# A helical minibinder against a DUF4219 domain

This site poses the problem of covering a greasy surface that has charges along its border. The target, a DUF4219 domain-containing protein from Ditrysia, presents a largely helical hydrophobic patch flanked by aspartates. No experiment was done: structures and effects on binding were all computed.

Target sequence: MLNLLASHATAHAANFEKLEGSSNFHTWKLSLKNILILEGLWDVTEGQNSDVVGQQHALAHICLSVKKELYQYVRNAKSAAAAWNNLSEVFEDRSLYRRVLLLRKLHRVDFTAYSSMNTYIEDVTTLVQQLHDIGRIVEDAEIADILLSGLPS

Starting binder, 84 residues: MSEKIEKFLEELAEFLNASDDDNKKIILEVYVIFLEKRPKRYDSKEEKRRLFNIIVEKLEEKFPGPEDRPFLEFAKELLEKLAQ

Predicted complex (target, then binder):
């Protein structure tokens, strides 16, 4: 039982997508928070527990969870909370900006810019998935309205 | 392209020859393809039925007049075939 649980936690850490930037920040944040909860490290990461070993484990998880282009935000952090907060300050605001840009793109889709109905719908579907990945759900009724409004008058 | 979509395109082409309203033709086409290509977590008839109901509601809102009734009945019958 314990080896199976540890194997699952390790597999989650090894297989989830590393932070690339604002495009996957929300998904990354949720995934890493869940891993830290499963390992009993979330209170350390929130700054509510000063256990030295726990701090080292939580910080290692955070550092290993980001692509090396982002090491500048974590490599000098003195605590897991500092590393977490540094990444949040940089990418939380950029995630909101990305949501606005994606919503603008979605509501501006124009069928005449596409070679076929299939590519039009595929692009709309891709934008909707990208919004879902950052926490903005676009309901099917809204998608139906978007598809209609992009058609020639 | 699936055999379902190809059969739909044949039926739509026959309907297009019988109708002068290009607006209705392109709107029905986009919604037929949306119904067939909308990604779902499960390939379930229940989710297709829900989307079918949303599409029918949108068509009824767009074409509320009694003169549109024959088009709406054609559209519902065609979409019903795809939702099965």
């Amino acid at each position: 039982m314990l080896n199976l649980l540890a194997s699952h936690a390790t597999a989650h850490a090894a297989n989830f997508e590393k932070l690339e930037g604002s495009s996957n920040f929300h998904t990354w944040k949720l995934s890493l928070k869940n891993i830290l909860i499963l390992e009993g490290l979330w209170d350390v990461t929130e700054g509510q527990n000063s256990d030295v070993v726990g701090q080292q484990h939580a910080l290692a998880h955070i550092c290993l969870s980001v692509k090396k282009e982002l090491y500048q935000y974590v490599r000098n952090a003195k605590s897991a909370a500092a590393a977490w907060n540094n990444l949040s300050e940089v990418f939380e605001d950029r995630s909101l900006y990305r949501r606005v840009l994606l919503l603008r793109k979605l509501h501006r889709v124009d069928f005449t810019a596409y070679s076929s109905m299939n590519t039009y719908i595929e692009d709309v579907t891709t934008l909707v998935q990208q919004l879902h990945d950052i926490g903005r759900i676009v309901e099917d009724a809204e998608i139906a309205d978007i598809l209609l409004s992009g058609l020639p008058s | 392209m699936s055999e379902k979509i190809e059969k739909f395109l044949e039926e739509l082409a026959e309907f297009l020859n019988a109708s002068d309203d290009d607006n209705k033709k392109i709107i029905l086409e986009v919604y037929v393809i949306f119904l067939e290509k909308r990604p779902k977590r499960y390939d379930s008839k229940e989710e297709k039925r829900r989307l079918f109901n949303i599409i029918v509601e949108k068509l009824e809102e767009k074409f509320p007049g009694p003169e549109d009734r024959p088009f709406l009945e054609f559209a519902k019958e065609l979409l019903e075939k795809l939702a099965q």

The binder laid helix 2 across the patch and helix 3 along the target's Asp140 and Asp145. Below, residues numbered above 100 are the target's, and the rest are the binder's. Each round was compared with the baseline, the best design so far.

## The near end of helix 2

Round 1 tried Ile26→Leu, where the isoleucine lay against the target's Phe111, Met117 and Leu151. Predicted affinity exceeded that of the starting design, and this became the baseline. Leucine kept Phe111 and traded the other contacts for Pro152. Branching farther from the backbone may suit both the helix and this edge of the patch.

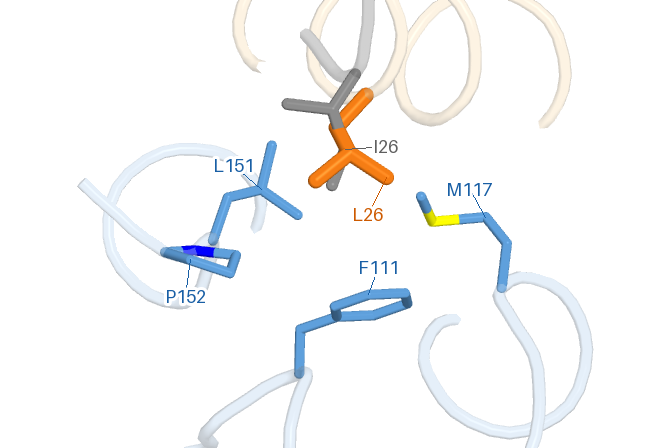
Ile26→Leu, old side chain gray and new orange, with target Phe111, Met117, Leu151 and Pro152 in blue. Each close-up shows one of several predicted models, with close polar atoms joined by dashes; the text follows the consensus of the predictions, so the two can differ.

Round 2 made Asn23→Tyr, at a residue that only grazed Pro152. The swap left modelled affinity about unchanged and was not kept. The ring lay along Leu151, Pro152 and Ser153, but this loop may be too exposed to reward extra covering.

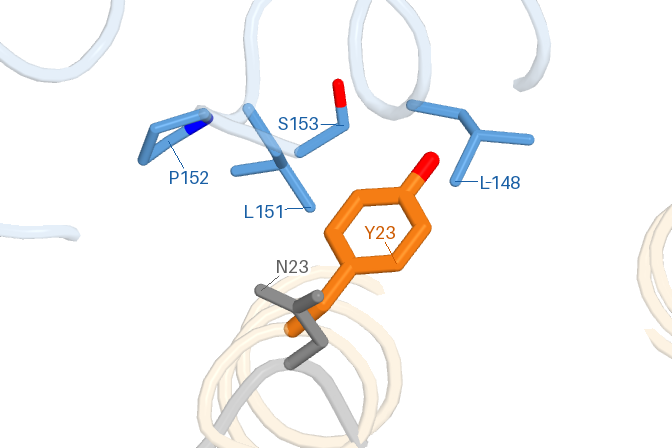
Asn23→Tyr beside target Leu151, Pro152 and Ser153.

## Facing Ala144, Leu148 and Leu151

Round 3 was Tyr31→Lys. The tyrosine rested on Ala144 and hydrogen-bonded to its backbone. Versus the baseline, the variant was predicted to bind far worse. It could not be placed reliably, so I can only infer that a flexible, charged chain replaces the ring and hydroxyl poorly.

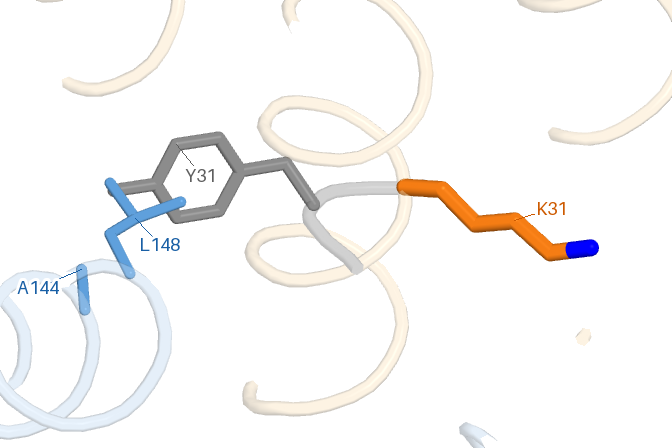
Tyr31→Lys near target Ala144 and Leu148.

Round 4 paired Ile27→Ala/Glu46→Ala. Ile27 sat against Leu148 and Leu151, while Glu46, on helix 3, had no lasting target contact. The computed effect on affinity was detrimental. Ala27 hardly reached either leucine, making lost hydrophobic packing the likely cause, though the swaps were not separated.

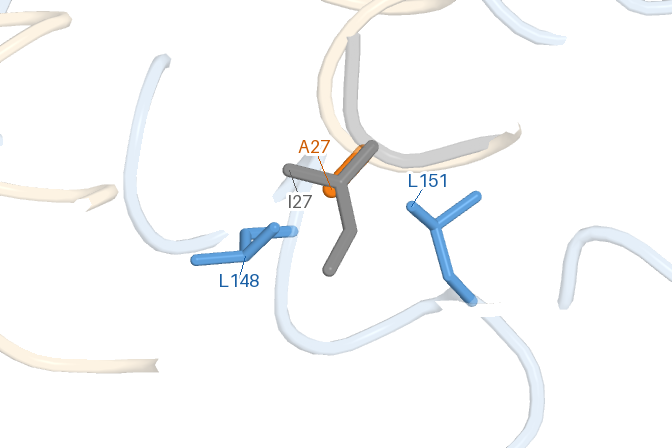
Ile27→Ala opposite target Leu148 and Leu151.

Round 5 tried Ile27→Val/Ala83→Met, changing the same leucine-facing residue and one on helix 4, away from the target. Predicted binding held, and the baseline stayed. Valine still met both leucines, apparently supplying enough bulk, and Met83 found no partner.

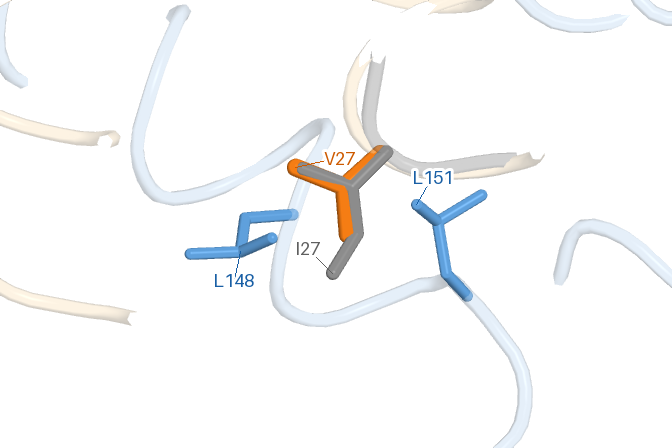
Ile27→Val opposite target Leu148 and Leu151.

Round 6 returned to the tyrosine on Ala144 with Tyr31→Arg. Affinity was estimated to be far lower than the baseline's, and no dependable binding geometry emerged. Arginine is flat-ended and can donate hydrogen bonds, but its charge may be unwelcome beside this nonpolar surface.

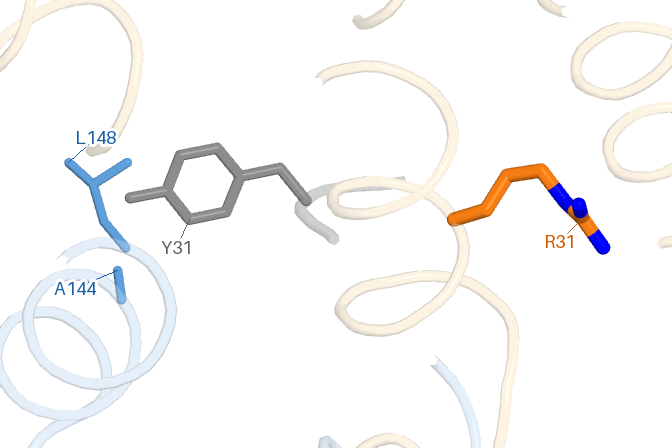
Tyr31→Arg laid onto the earlier design's pose, near target Ala144 and Leu148.

Round 7 put Ile27→Lys against Leu148 and Leu151. Predicted affinity trailed the baseline's by a wide margin. Lysine kept Leu148 but lost Leu151, and holding an ammonium group against leucines probably costs it stabilizing water.

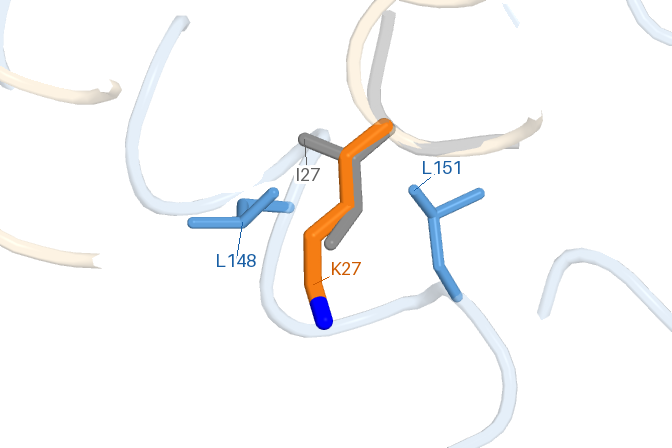
Ile27→Lys opposite target Leu148 and Leu151.

Round 8 combined Leu26→Ile/Tyr31→His, altering the contacts with Phe111 and Pro152 and with Ala144. Together they sharply lowered modelled affinity. The complex was too uncertain to read. Reversing round 1 presumably cost something, but this pair could not apportion the loss.

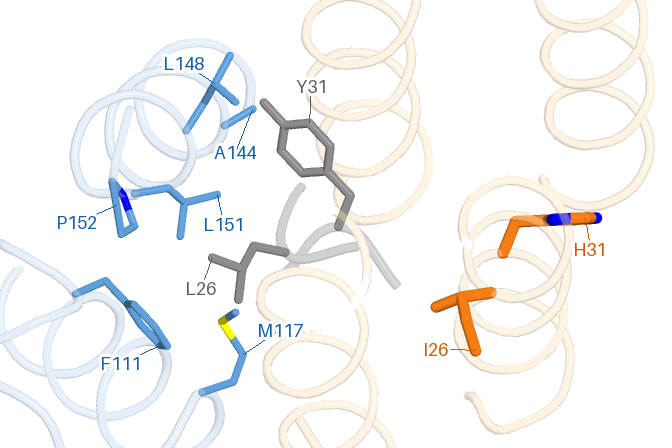
Leu26→Ile/Tyr31→His laid onto the earlier design's pose, with target Phe111, Ala144, Leu148 and Pro152.

Round 9 made Tyr31→His alone, again replacing the partner of Ala144. This variant was predicted to bind far worse than the baseline. Histidine touched Leu148 instead, the backbone hydrogen bond vanished, and the binder's Lys58 also lost Ala144. Taken with lysine and arginine, this suggests the position needs tyrosine's combination of a large neutral ring and a well-placed hydroxyl.

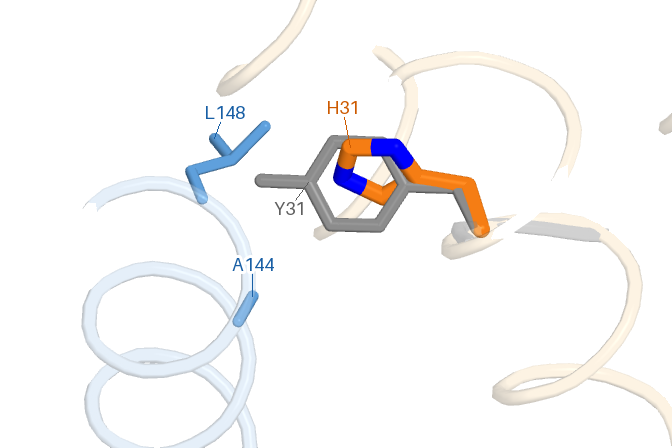
Tyr31→His near target Ala144 and Leu148.

## The middle of the patch

Round 10 was Ala18→Leu/Val30→Met. Ala18, on helix 1, lay outside the interface, whereas Val30 nestled among Met117, Tyr120, Ile121, Leu147 and Leu151. Little effect on affinity was expected, and the pair was not retained. Met30 gave up Tyr120 and Ile121 but reached Leu148, while the binder's Leu26 gained Met117 and Leu151. Leu18 stayed clear of the target. It looked like an even exchange of hydrophobic contacts.

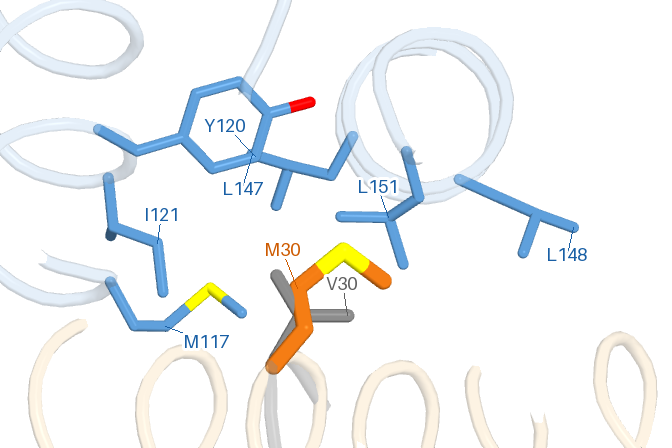
Val30→Met among target Met117, Tyr120, Ile121, Leu147, Leu148 and Leu151.

Round 11 placed Val30→Lys in the same hydrophobic hollow. Computed binding worsened greatly, and the binder had no trustworthy position on the target. Lysine resembles methionine in reach, so burial of its charge is the likelier problem.

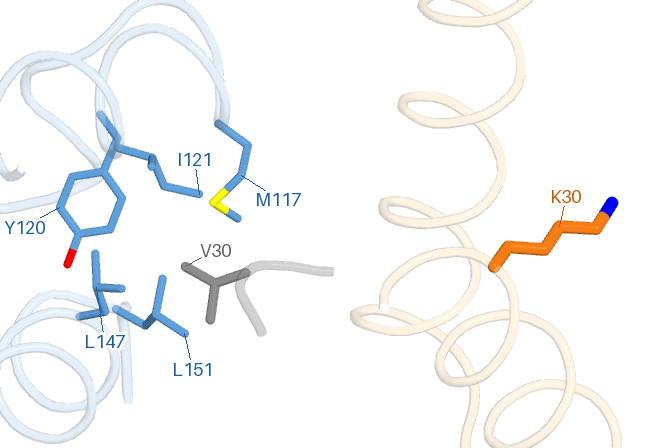
Val30→Lys laid onto the earlier design's pose, among target Met117, Tyr120, Ile121, Leu147 and Leu151.

Round 12 tried Val30→Asn, a neutral amide in that hollow. Estimated affinity was far below the baseline's. Asparagine still touched Met117, Leu147 and Leu151 but lost Tyr120 and Ile121. Even uncharged polarity seems costly here, probably because these side chains cannot replace the amide's hydrogen bonds to water.

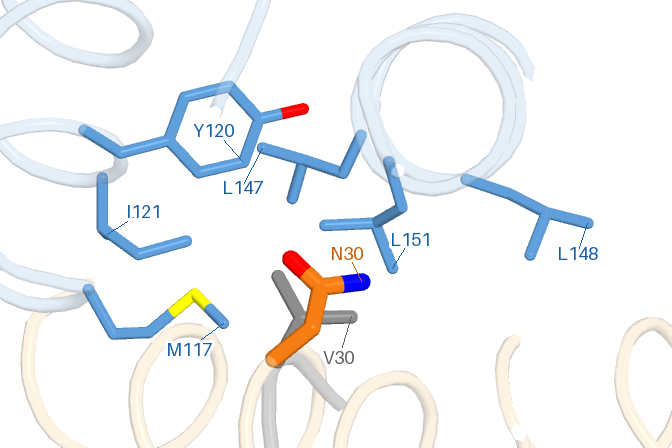
Val30→Asn among target Met117, Tyr120, Ile121, Leu147 and Leu151.

## The flanks of the patch and helix 3

Round 13 joined Leu26→Val/Lys62→Ser. Leu26 bridged Phe111 and Pro152, and Lys62, on helix 3, just brushed Leu148. Predicted affinity fell well short of the baseline's. Val26 lost both partners and met only Leu151, while Ser62 remained marginal. Valine's short reach is the natural suspect, although the serine may have contributed.

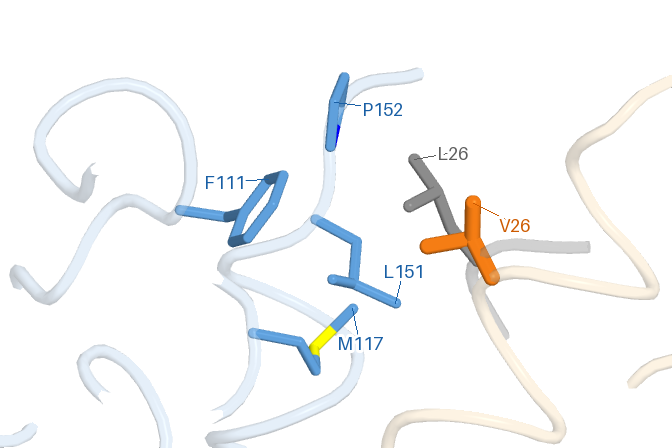
Leu26→Val with target Phe111, Met117, Leu151 and Pro152.

Round 14 made Leu51→Val on helix 3, where the leucine leaned on Asp140. The swap lowered modelled affinity. Valine scarcely reached the aspartate, and the binder's Lys58 lost Ala144, suggesting that leucine's length helps seat this helix.

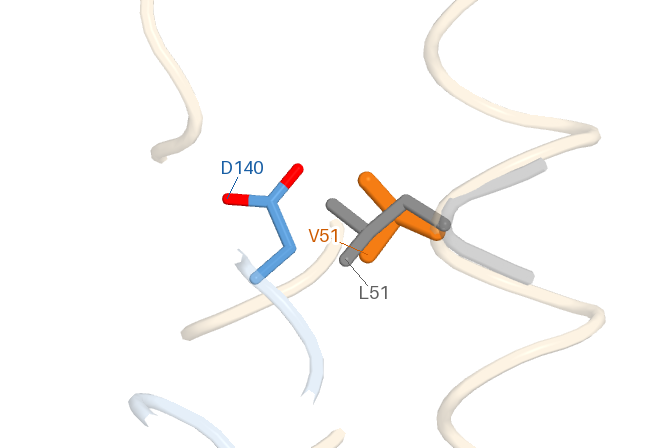
Leu51→Val beside target Asp140.

Round 15 combined Val30→Met/Ile33→Asn, changing the residue in the hollow and a neighbor lying against Met117 and Ile121. The variant was predicted to bind better and became the new baseline. Met30 touched Met117, Leu147, Leu148 and Leu151, Asn33 kept isoleucine's partners, and Leu26 again gained Met117 and Leu151.

Since methionine brought no gain in round 10, the asparagine or the pairing may matter, but Asn33 was never tried alone. Position 33 may be exposed enough to keep an amide hydrated, though the contacts do not explain the improvement.

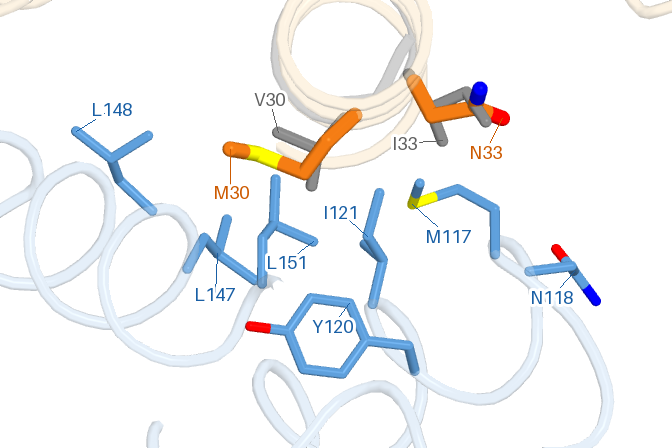
Val30→Met/Ile33→Asn with target Met117, Asn118, Ile121, Leu147, Leu148 and Leu151.

Round 16 tried Ile27→Val/Glu47→Lys. Ile27 met Leu148 and Leu151, and Glu47, on helix 3, sat near the like charge of Asp140. The computed effect on affinity was unfavorable. Val27 kept both leucines, Lys47 formed no stable contact, and the binder's Asn33 lost Ile121. Removing an apparent repulsion thus yielded no salt bridge, and either swap could have caused the decline.

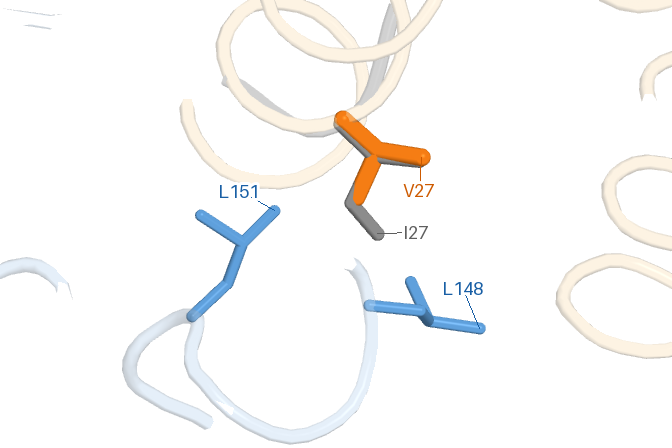
Ile27→Val opposite target Leu148 and Leu151.

## The Pro152 loop

Round 17 was Asn23→Tyr/Val32→Ala. Asn23 skimmed Pro152, and Val32 had no consistent target contact. Predicted binding held, so the baseline was unchanged. Tyr23 covered Pro152 and Ser153, once more without evident benefit, and Ala32 stayed out of the interface.

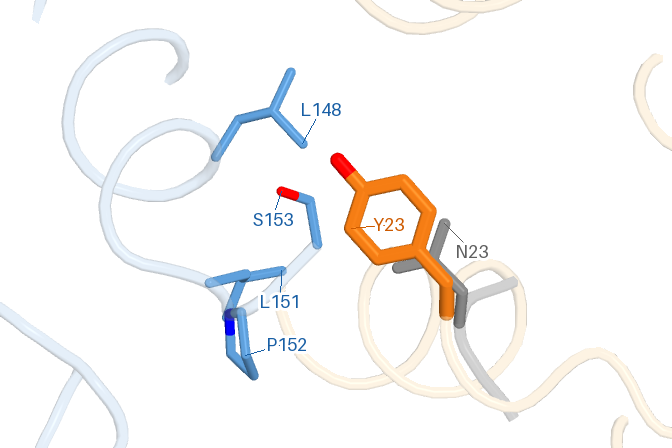
Asn23→Tyr beside target Leu151, Pro152 and Ser153.

Round 18 paired Asn23→Tyr/Phe74→Leu, changing the residue near Pro152 and one on helix 4 that did not engage the target. Affinity was estimated to be lower than the baseline's. Tyr23 again met Pro152 and Ser153, while the binder's Pro39 gained Thr125 and Lys58 lost Ala144. Because the tyrosine had looked harmless before, I suspect Leu74 disturbed the binder's own packing, though it was not tested alone.

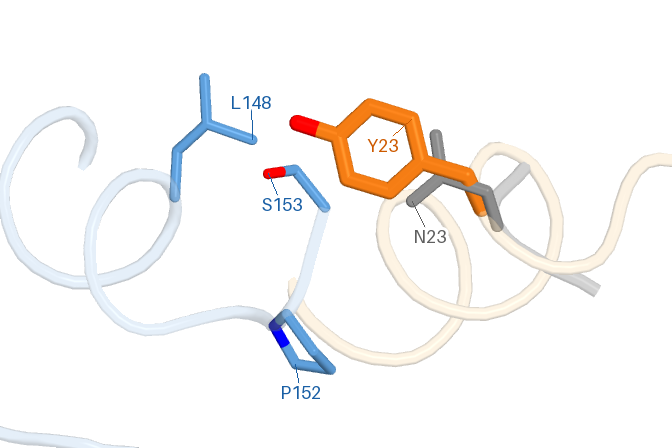
Asn23→Tyr beside target Pro152 and Ser153.

## What the target wants

The best design came from round 15 and carried Ile26→Leu/Val30→Met/Ile33→Asn. It had a confidently modelled interface and was predicted to bind far better than the start.

Final binder: MSEKIEKFLEELAEFLNASDDDNKKLILEMYVNFLEKRPKRYDSKEEKRRLFNIIVEKLEEKFPGPEDRPFLEFAKELLEKLAQ

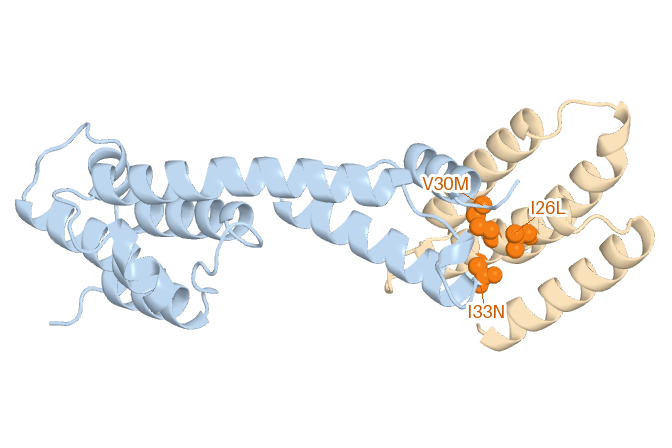
The final complex, target pale blue and binder pale orange, with side chains that differ from the start as orange spheres.

The predictions favor a hydrophobic stripe on helix 2. It consists of leucine at 26 reaching Phe111 and Pro152, isoleucine or perhaps valine at 27 against Leu148 and Leu151, and methionine or valine at 30 in the hollow. Tyr31 should stay, hydrogen-bonded to the Ala144 backbone. Position 33 accepts asparagine, at least alongside Met30, and Leu51 is preferred over valine beside Asp140.

Other binder contacts were never varied, so their worth is untested. Phe34 lay against Ile143, Ala144 and Leu147, Lys37 hydrogen-bonded to Asn118, Arg38 and Arg50 formed salt bridges with Asp140, and Lys58 formed one with Asp145.

The predictions argue against lysine at 27, charged or polar side chains at 30, and lysine, arginine or histidine at 31. With less certainty, they also disfavor valine at 26, alanine at 27 and shrinking Phe74. Extra aromatic surface at 23 is expected to add little.